Interviewer: What surface does the binder cover?

Designer: A patch of helices and neighbouring loops on a class I SAM-dependent methyltransferase, mixing charged and hydrophobic side chains. Every structure and binding outcome we discuss is computed, not measured.

Interviewer: The target is: MNKKEHWETVYGTKTPEEVSWTQEVPQISLELIHSLSLKKNSKIIDVGGGNSKLVDFLLDEGFEDITVLDISGKALERAKKRLGEHANKVTWIETDIISFQPKENYDLWHDRAAFHFLTEPEQIQSYVDLVNEWVKGHVIIGTFSENGPEKCSGLSIKQYSPEQMEATFQKFEKMGCQTENHQTPFGTTQHFLFCRFKRRV

The starting nanobody, numbered sequentially along its chain, is: QVQLQESGGGLVQAGGSLRLSCKASGITSSIVVTTWYRQAPGKERELVALIYNRGIPLTVDSVKGRFTISRDNVQNTVYLEMNNLKPEDTAVYYCNAYSRADNQDYWGQGTQVTVSS

This is the structural model for those sequences.
């Protein structure tokens, strides 16, 4: 089963309470985004955002240019349904991230738990090339840490340390990293690493 | 159309406490988030804490554990409880409310907090 078929099946058959990545409030992502002091017209992309509620909070704060990208059209449709008429304020992109062809530069590239599914060096490099070319501001990346799971949803993932994350995004200055113990709906814990980067001047 | 009035600032010794208030009037049902900012002399304005209309609070790391933001739905007032104050907390504190219906930020006039060593 290819990755698109996998994710479409997950979102076609499972509720938010039946998947491990569900967050009612994306606390760490919001804290990191707030640390950036972005203008309300900043161009923001949530890569692998899916059915995440991050977009809901960003809209509540008055951000005007939000893109949510995911490989699963079903995940995006759940988010659109939740937002109702406000979904018209968001740019929705259904694509595999490694096939994504941006049209404009981004001020913030946010990715929680999508990047770590890229386990092959050429896939990782393709992602990094996109970030290097199209992100002129900030990057926030959340992955499983070295103390986190080695798989998610039955798929292999790549764990990261702060040092590995810094080595990956060399066009950017690492501004800091922090960890999170994410509590799954099943009562288990997944250890995340979040790192924030700023484009080198 | 929203008007904001800050109060509760003043002079306090290090280790002390203050409670700032941001009272909203006008069409307050349109407010989706209220934010406290501060600006020290010669510094850029920085976010301190915010509270969403759902009552979810968020504070920045530098004040986490010392500052608490809360909302009184009856009074249409958002509070910033500031404990264990330090000289570096000295700043003008501003209240901001974002109205999604108006697509506009509203600002208070600011209230001075001065923490002596």
């Amino acid at each position: 089963m290819n990755k698109k078929e996998h994710w479409e099946t997950v979102y076609g058959t499972k509720t938010p309470e039946e998947v491990s990545w569900t967050q009612e409030v994306p606390q760490i992502s919001l804290e990191l985004i707030h640390s950036l002091s972005l203008k309300k017209n900043s161009k923001i992309i949530d890569v692998g955002g899916g059915n995440s509620k991050l977009v809901d909070f960003l809209l509540d704060e008055g951000f005007e240019d939000i893109t949510v990208l995911d490989i699963s059209g079903k995940a995006l449709e759940r988010a659109k349904k939740r937002l109702g008429e406000h979904a018209n304020k968001v740019t929705w992109i259904e694509t595999d991230i490694i096939s994504f062809q941006p049209k404009e530069n981004y001020d913030l590239w946010h990715d929680r738990a999508a990047f770590h599914f890229l386990t092959e060096p050429e896939q990782i490099q393709s992602y990094v090339d996109l970030v290097n070319e199209w992100v002129k501001g900030h990057v926030i990346i959340g992955t499983f840490s070295e103390n986190g799971p080695e798989k998610c949803s039955g798929l292999s993932i790549k764990q990261y340390s702060p040092e590995q994350m810094e080595a990956t995004f060399q066009k950017f200055e690492k501004m800091g990293c922090q960890t999170e113990n994410h509590q799954t709906p099943f009562g288990t814990t997944q250890h995340f690493l979040f790192c924030r980067f700023k484009r080198r001047v | 159309q929203v008007q904001l009035q800050e109060s509760g600032g003043g002079l306090v010794q290090a280790g002390g406490s203050l409670r700032l208030s941001c009272k909203a009037s006008g069409i307050t049902s349109s407010i989706v988030v209220t934010t406290w900012y501060r600006q020290a002399p010669g510094k850029e304005r920085e976010l301190v804490a915010l509270i969403y209309n759902r009552g979810i609070p968020l504070t920045v790391d530098s004040v986490k554990g010392r500052f608490t933001i809360s909302r009184d739905n009856v009074q249409n007032t958002v509070y910033l409880e500031m404990n264990n104050l330090k000289p570096e907390d000295t700043a003008v504190y501003y209240c901001n409310a974002y109205s999604r219906a108006d697509n506009q930020d509203y600002w208070g006039q600011g209230t001075q907090v001065t923490v002596s060593s």

How would binding shift with the binder's Tyr52 to Arg and Arg100 to Glu?

Designer: It would likely weaken. Tyr52 in CDR2 lies against the target's Phe57 and hydrogen-bonds to Glu61, while Arg100 in CDR3 pairs with its Asp60. Glutamate could repel that aspartate, but the variant has no reliable placement, and either mutation could be responsible.

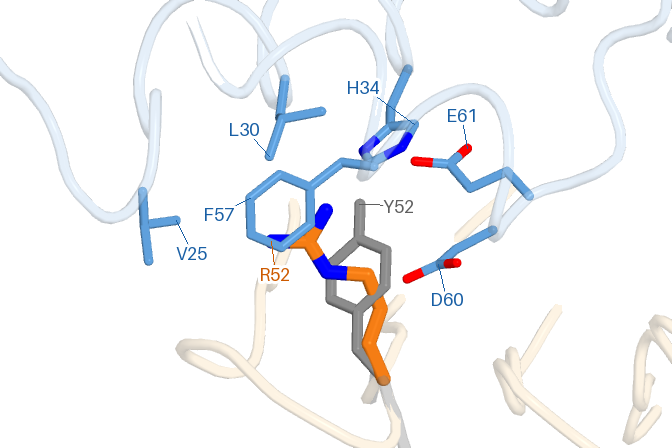
Tyr52 to Arg near Phe57 and Glu61, with the old side chain gray, the new one orange and target residues blue. Here and below, any dashes link polar atoms that lie close in one sampled model; the discussion ignores those that don't recur across predictions.

Interviewer: How does Pro57 to Ile with Arg100 to Gln compare with the current lead, still the starting design?

Designer: It is predicted to fall behind. The binder's Pro57, in CDR2, only grazes the target's Gln27, and neutral glutamine cannot keep the Asp60 salt bridge. Without a dependable pose, that explanation stays tentative.

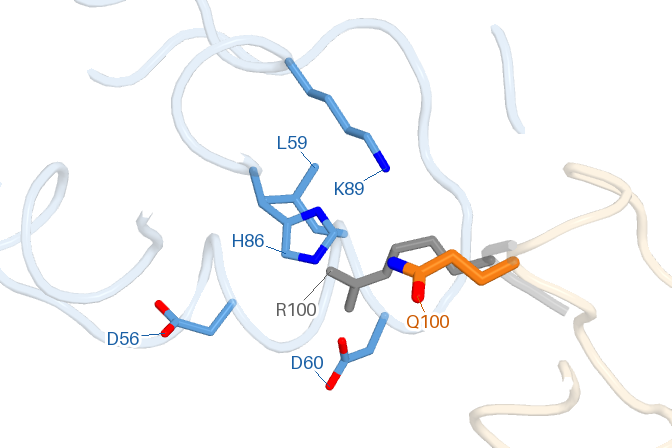
Arg100 to Gln near the target's Asp60 and Lys89.

Interviewer: Do Leu50 to Ile and Arg54 to Tyr compromise recognition?

Designer: Yes, in the prediction. In CDR2, Leu50 rests on the target's His34 and Arg54 pairs with its Asp60. Altered shape or lost charge might matter, but the variant's position is uncertain.

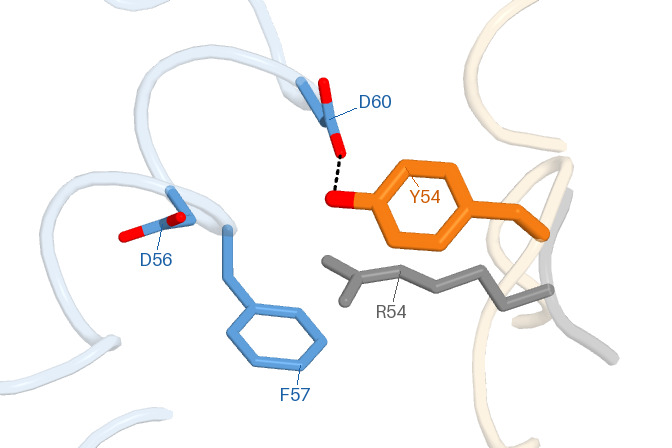
Arg54 to Tyr near the target's Phe57 and Asp60.

Interviewer: Does the nanobody bind better with Tyr52 to Asn alone?

Designer: No, it is expected to bind worse, and no clear pose emerges. Asparagine can hydrogen-bond, but probably lacks the reach and broad ring that let tyrosine engage the target's Phe57 and Glu61.

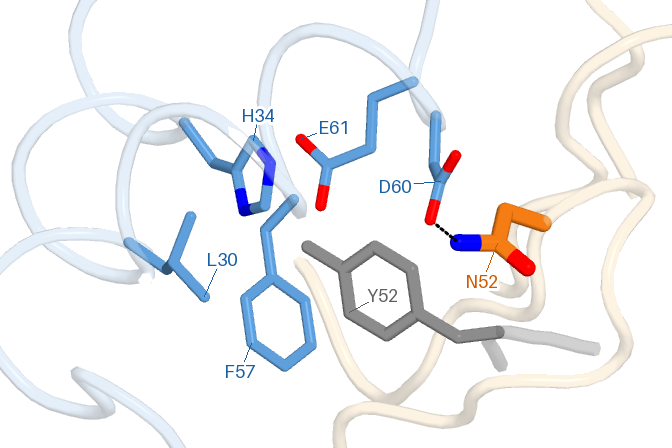
Tyr52 to Asn near the target's Phe57 and Glu61.

Interviewer: What would Asp105 to Lys do to binding?

Designer: It would likely weaken it. This CDR3 residue sits at the edge of the target's Lys40. Two lysines could repel, though the modelled complex is too uncertain to show that.

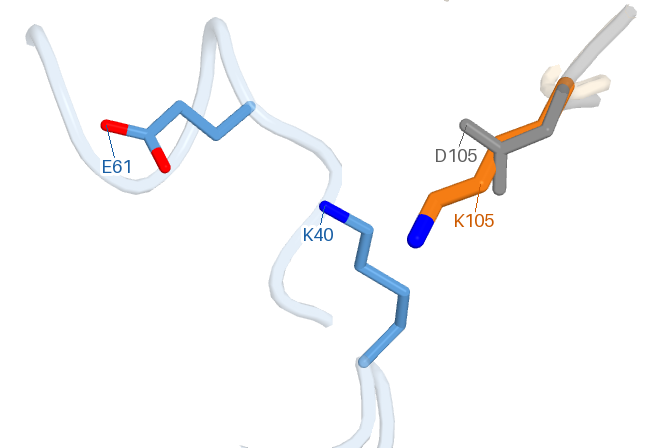
Asp105 to Lys near the target's Lys40 and Glu61.

Interviewer: How does Tyr98 to Ser with Asn103 to Arg stack up?

Designer: Far ahead in the prediction, so it becomes the current lead. In CDR3, Tyr98 lies against the target's Glu61 and Gly62, whereas serine hydrogen-bonds to Lys40. Asn103 only brushes the target's Glu64, while the longer, positive arginine forms a salt bridge with it.

Elsewhere, framework Tyr37 gains a hydrogen bond to the target's His34 backbone, and the binder's Val32 and Val33 gain contact with Glu61 and His34, respectively. The binder's Lys64 loses its salt bridge to the target's Glu31, but like-charge pairings at Glu31 and Lys89 also disappear. This round cannot divide the credit.

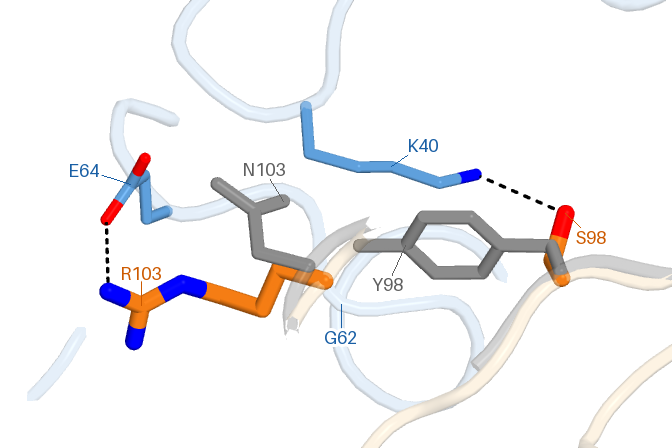
Tyr98 to Ser and Asn103 to Arg near the target's Lys40, Gly62 and Glu64.

Interviewer: Does Leu58 to Phe, with Arg103 back to Asn, compromise recognition?

Designer: Yes, severely, according to the model. In CDR2, Leu58 touches the target's Gln27, and phenylalanine extends over Leu30, Glu31 and His34 too. Asn103 trades the Glu64 salt bridge for a hydrogen bond to the target's Lys89. The binder shifts and loses its Tyr37 hydrogen bond, so broader contact at one position need not mean a better fit.

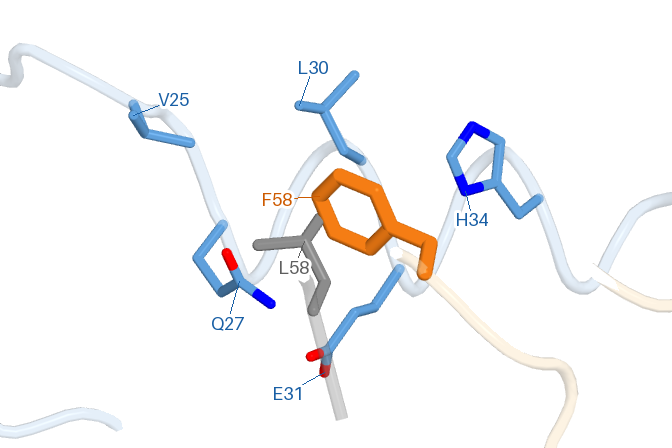
Leu58 to Phe near the target's Gln27, Leu30, Glu31 and His34.

Interviewer: Is binding better with only Ser98 returned to Tyr?

Designer: No, it is predicted to be far worse, with no trustworthy pose. Arg103 is still present, so the serine matters in its own right. The ring may crowd the site as well as displace the hydrogen bond to the target's Lys40.

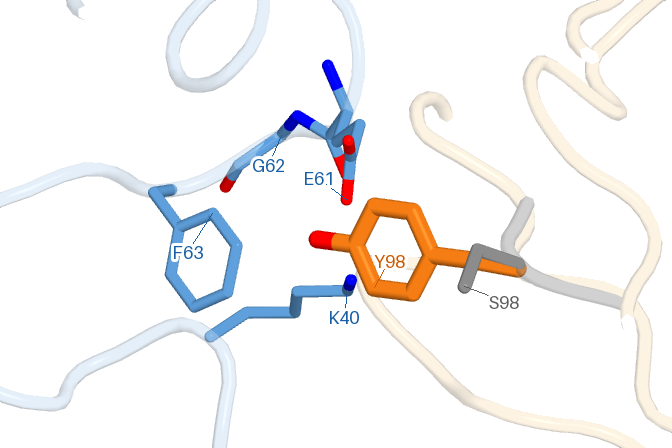
Ser98 to Tyr near the target's Lys40, Glu61 and Gly62.

Interviewer: How would binding shift with Arg103 to Trp?

Designer: It would likely weaken sharply. Tryptophan is bulky and cannot form a salt bridge with the target's Glu64. The variant has no settled placement, but together with the asparagine round, it suggests that positive charge suits this position.

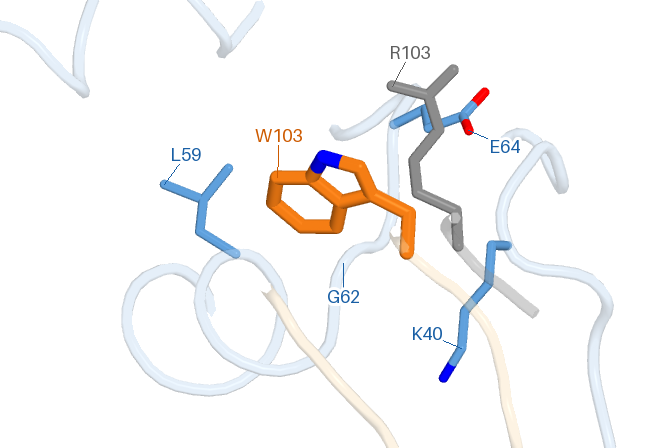
Arg103 to Trp near the target's Gly62 and Glu64.

Interviewer: Where does Thr35 to Tyr stand against the current lead?

Designer: Behind it, by prediction. Thr35 in CDR1 hardly meets the target's His34, while tyrosine reaches Glu61 with a hydrogen bond. However, the binder moves, losing the Tyr37 hydrogen bond and contacts made by Val32 and Val33. The new bond apparently does not repay that disturbance.

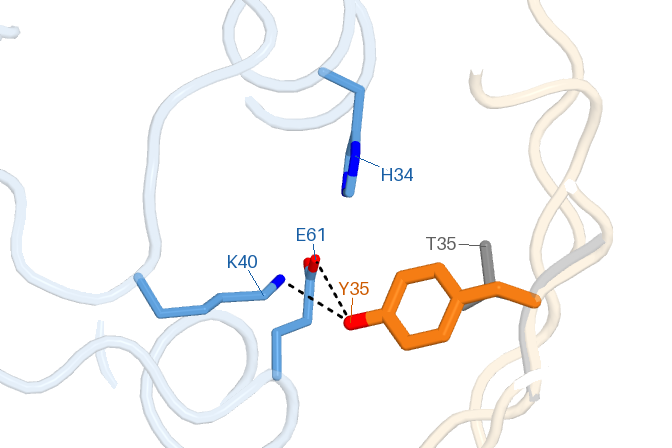
Thr35 to Tyr near the target's His34 and Glu61.

Interviewer: Does Val32 to Tyr compromise recognition?

Designer: Yes, the predicted loss is large. This CDR1 valine nestles against the target's Asp60 and Glu61. A ring may be too big there, although there is no firm pose to confirm it.

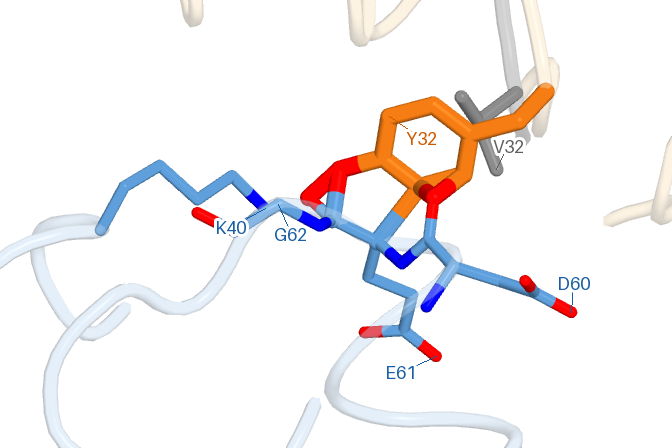
Val32 to Tyr near the target's Asp60 and Glu61.

Interviewer: Does the nanobody bind better with Asp105 to Phe?

Designer: Yes, it is predicted to, and this becomes the current lead. Asp105 by now forms a salt bridge with the target's Lys40. Phenylalanine lies against that lysine instead, and the binder's Ser99 backbone gains a hydrogen bond to it, though Val33 loses touch with His34. Lysine's long hydrocarbon stem can support a ring, which may outweigh an exposed charge pair.

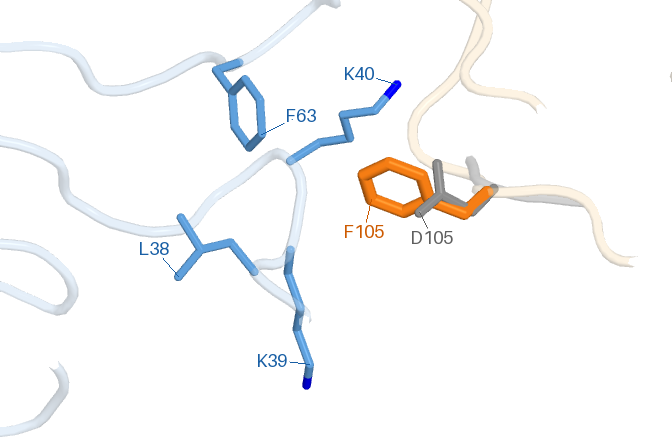
Asp105 to Phe near the target's Lys39 and Lys40.

Interviewer: What would Thr59 to Pro and Asp102 to Glu do?

Designer: They would likely weaken binding greatly, leaving the pose unresolved. Thr59 in CDR2 skims the target's Gln27 and Glu31, and Asp102 in CDR3 skims its Lys40. Such slight contacts don't explain the result, though proline could distort the backbone.

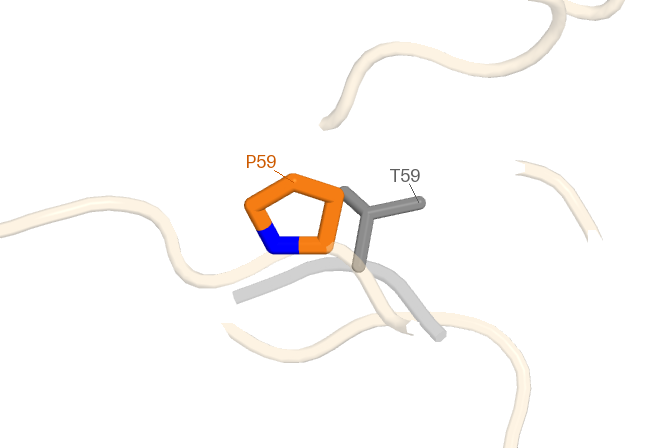
Thr59 to Pro, with no target residue close enough to be drawn.

Interviewer: How does Ser98 to Ala compare with the current lead?

Designer: It is predicted to trail far behind. Without the hydroxyl, the hydrogen bond to the target's Lys40 goes, as does the one from the binder's Ser99 backbone. New contacts between Arg103 and the target's Gly62 don't compensate. Small size alone seems insufficient here.

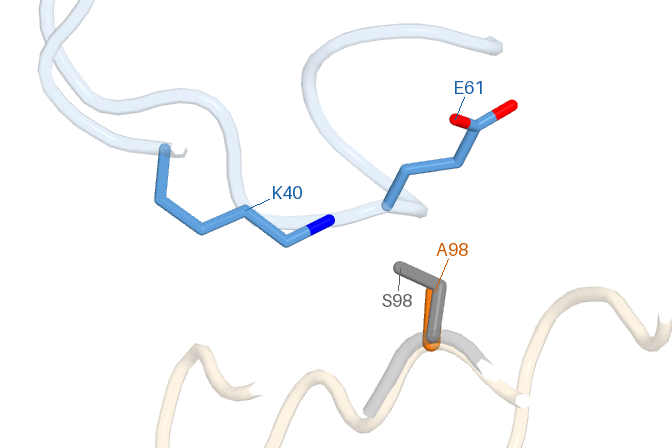
Ser98 to Ala near the target's Lys40 and Glu61.

Interviewer: Do Val32 to His and Phe105 to Gln compromise recognition?

Designer: Yes, as modelled. Histidine keeps valine's contact with the target's Asp60 but loses Glu61, while glutamine still touches Lys40. The binder shifts, regaining its salt bridge to Glu31 but losing the Tyr37 hydrogen bond. Either mutation could be the cause.

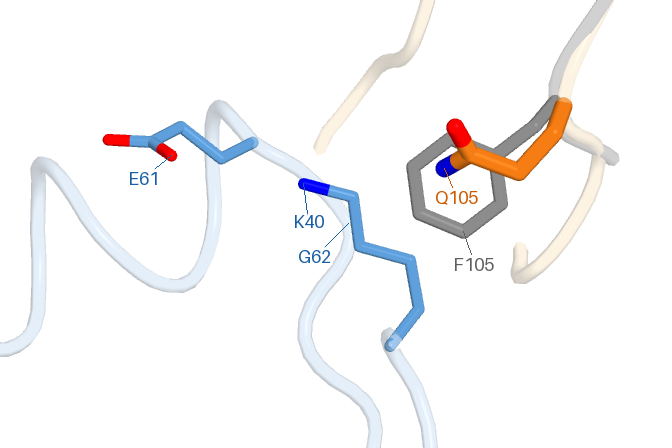
Phe105 to Gln near the target's Lys40.

Interviewer: Is binding better with Tyr52 to Arg and Gln104 to Phe?

Designer: No, it is expected to be far worse, with no convincing pose. Tyr52 now touches the target's Leu30 and Phe57 and hydrogen-bonds to His34 and Glu61, whereas Gln104 in CDR3 is just within reach of Lys40. Losing the tyrosine is the likelier cause, though this pair doesn't isolate it.

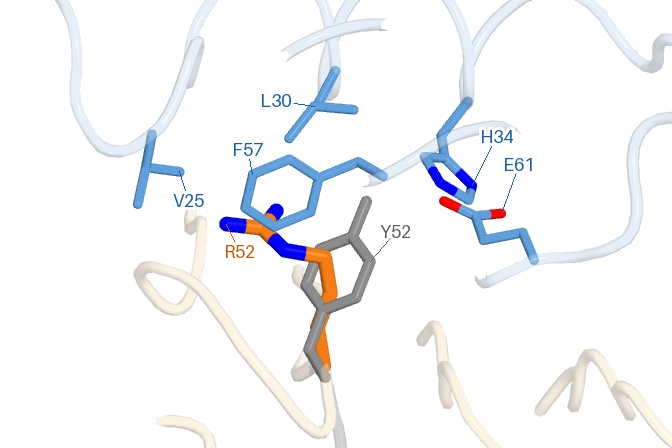
Tyr52 to Arg near the target's Leu30, His34, Phe57 and Glu61.

Interviewer: How would binding shift with Leu58 to Ile?

Designer: It would probably strengthen, so this mutation is kept. Isoleucine retains leucine's contacts with the target's Gln27 and Glu31 but leaves Leu30. Framework Val60 now meets Glu31, while Arg103 loses contact with Lys40. Branching nearer the backbone may fit this helix better, though the contacts give no decisive reason.

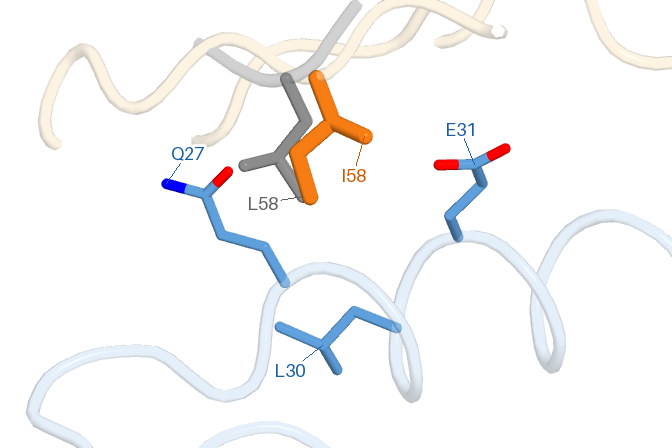
Leu58 to Ile near the target's Gln27, Leu30 and Glu31.

Interviewer: Which design is best overall?

Designer: The one carrying Leu58 to Ile, Tyr98 to Ser, Asn103 to Arg and Asp105 to Phe. It is predicted to bind far better than the start, with a confidently modelled interface: QVQLQESGGGLVQAGGSLRLSCKASGITSSIVVTTWYRQAPGKERELVALIYNRGIPITVDSVKGRFTISRDNVQNTVYLEMNNLKPEDTAVYYCNASSRADRQFYWGQGTQVTVSS

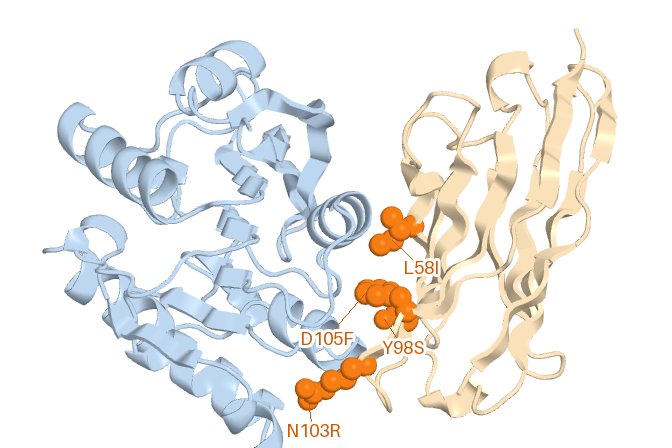
The final complex, with the target pale blue, the binder pale orange and side chains that differ from the start as orange spheres.

Interviewer: What does this target want from a binder?

Designer: Around the target's Lys40, the predictions favor a small hydrogen-bonding side chain at binder position 98 and an aromatic ring at 105. They favor arginines at 100 and 103, facing the target's Asp60 and Glu64, although position 100 never changes alone.

Against the target's helices, they favor Tyr52 for its ring and hydroxyl, compact Val32, and branched Ile58. Framework Tyr37's hydrogen bond to the His34 backbone seems worth preserving, since every variant seen to lose it is predicted to bind worse.

They disfavor bulky rings at binder positions 32, 35, 98 and 103, lysine at 105, and losing the hydroxyl at 98. Extra contacts that shift the whole binder tend to cost more than they gain.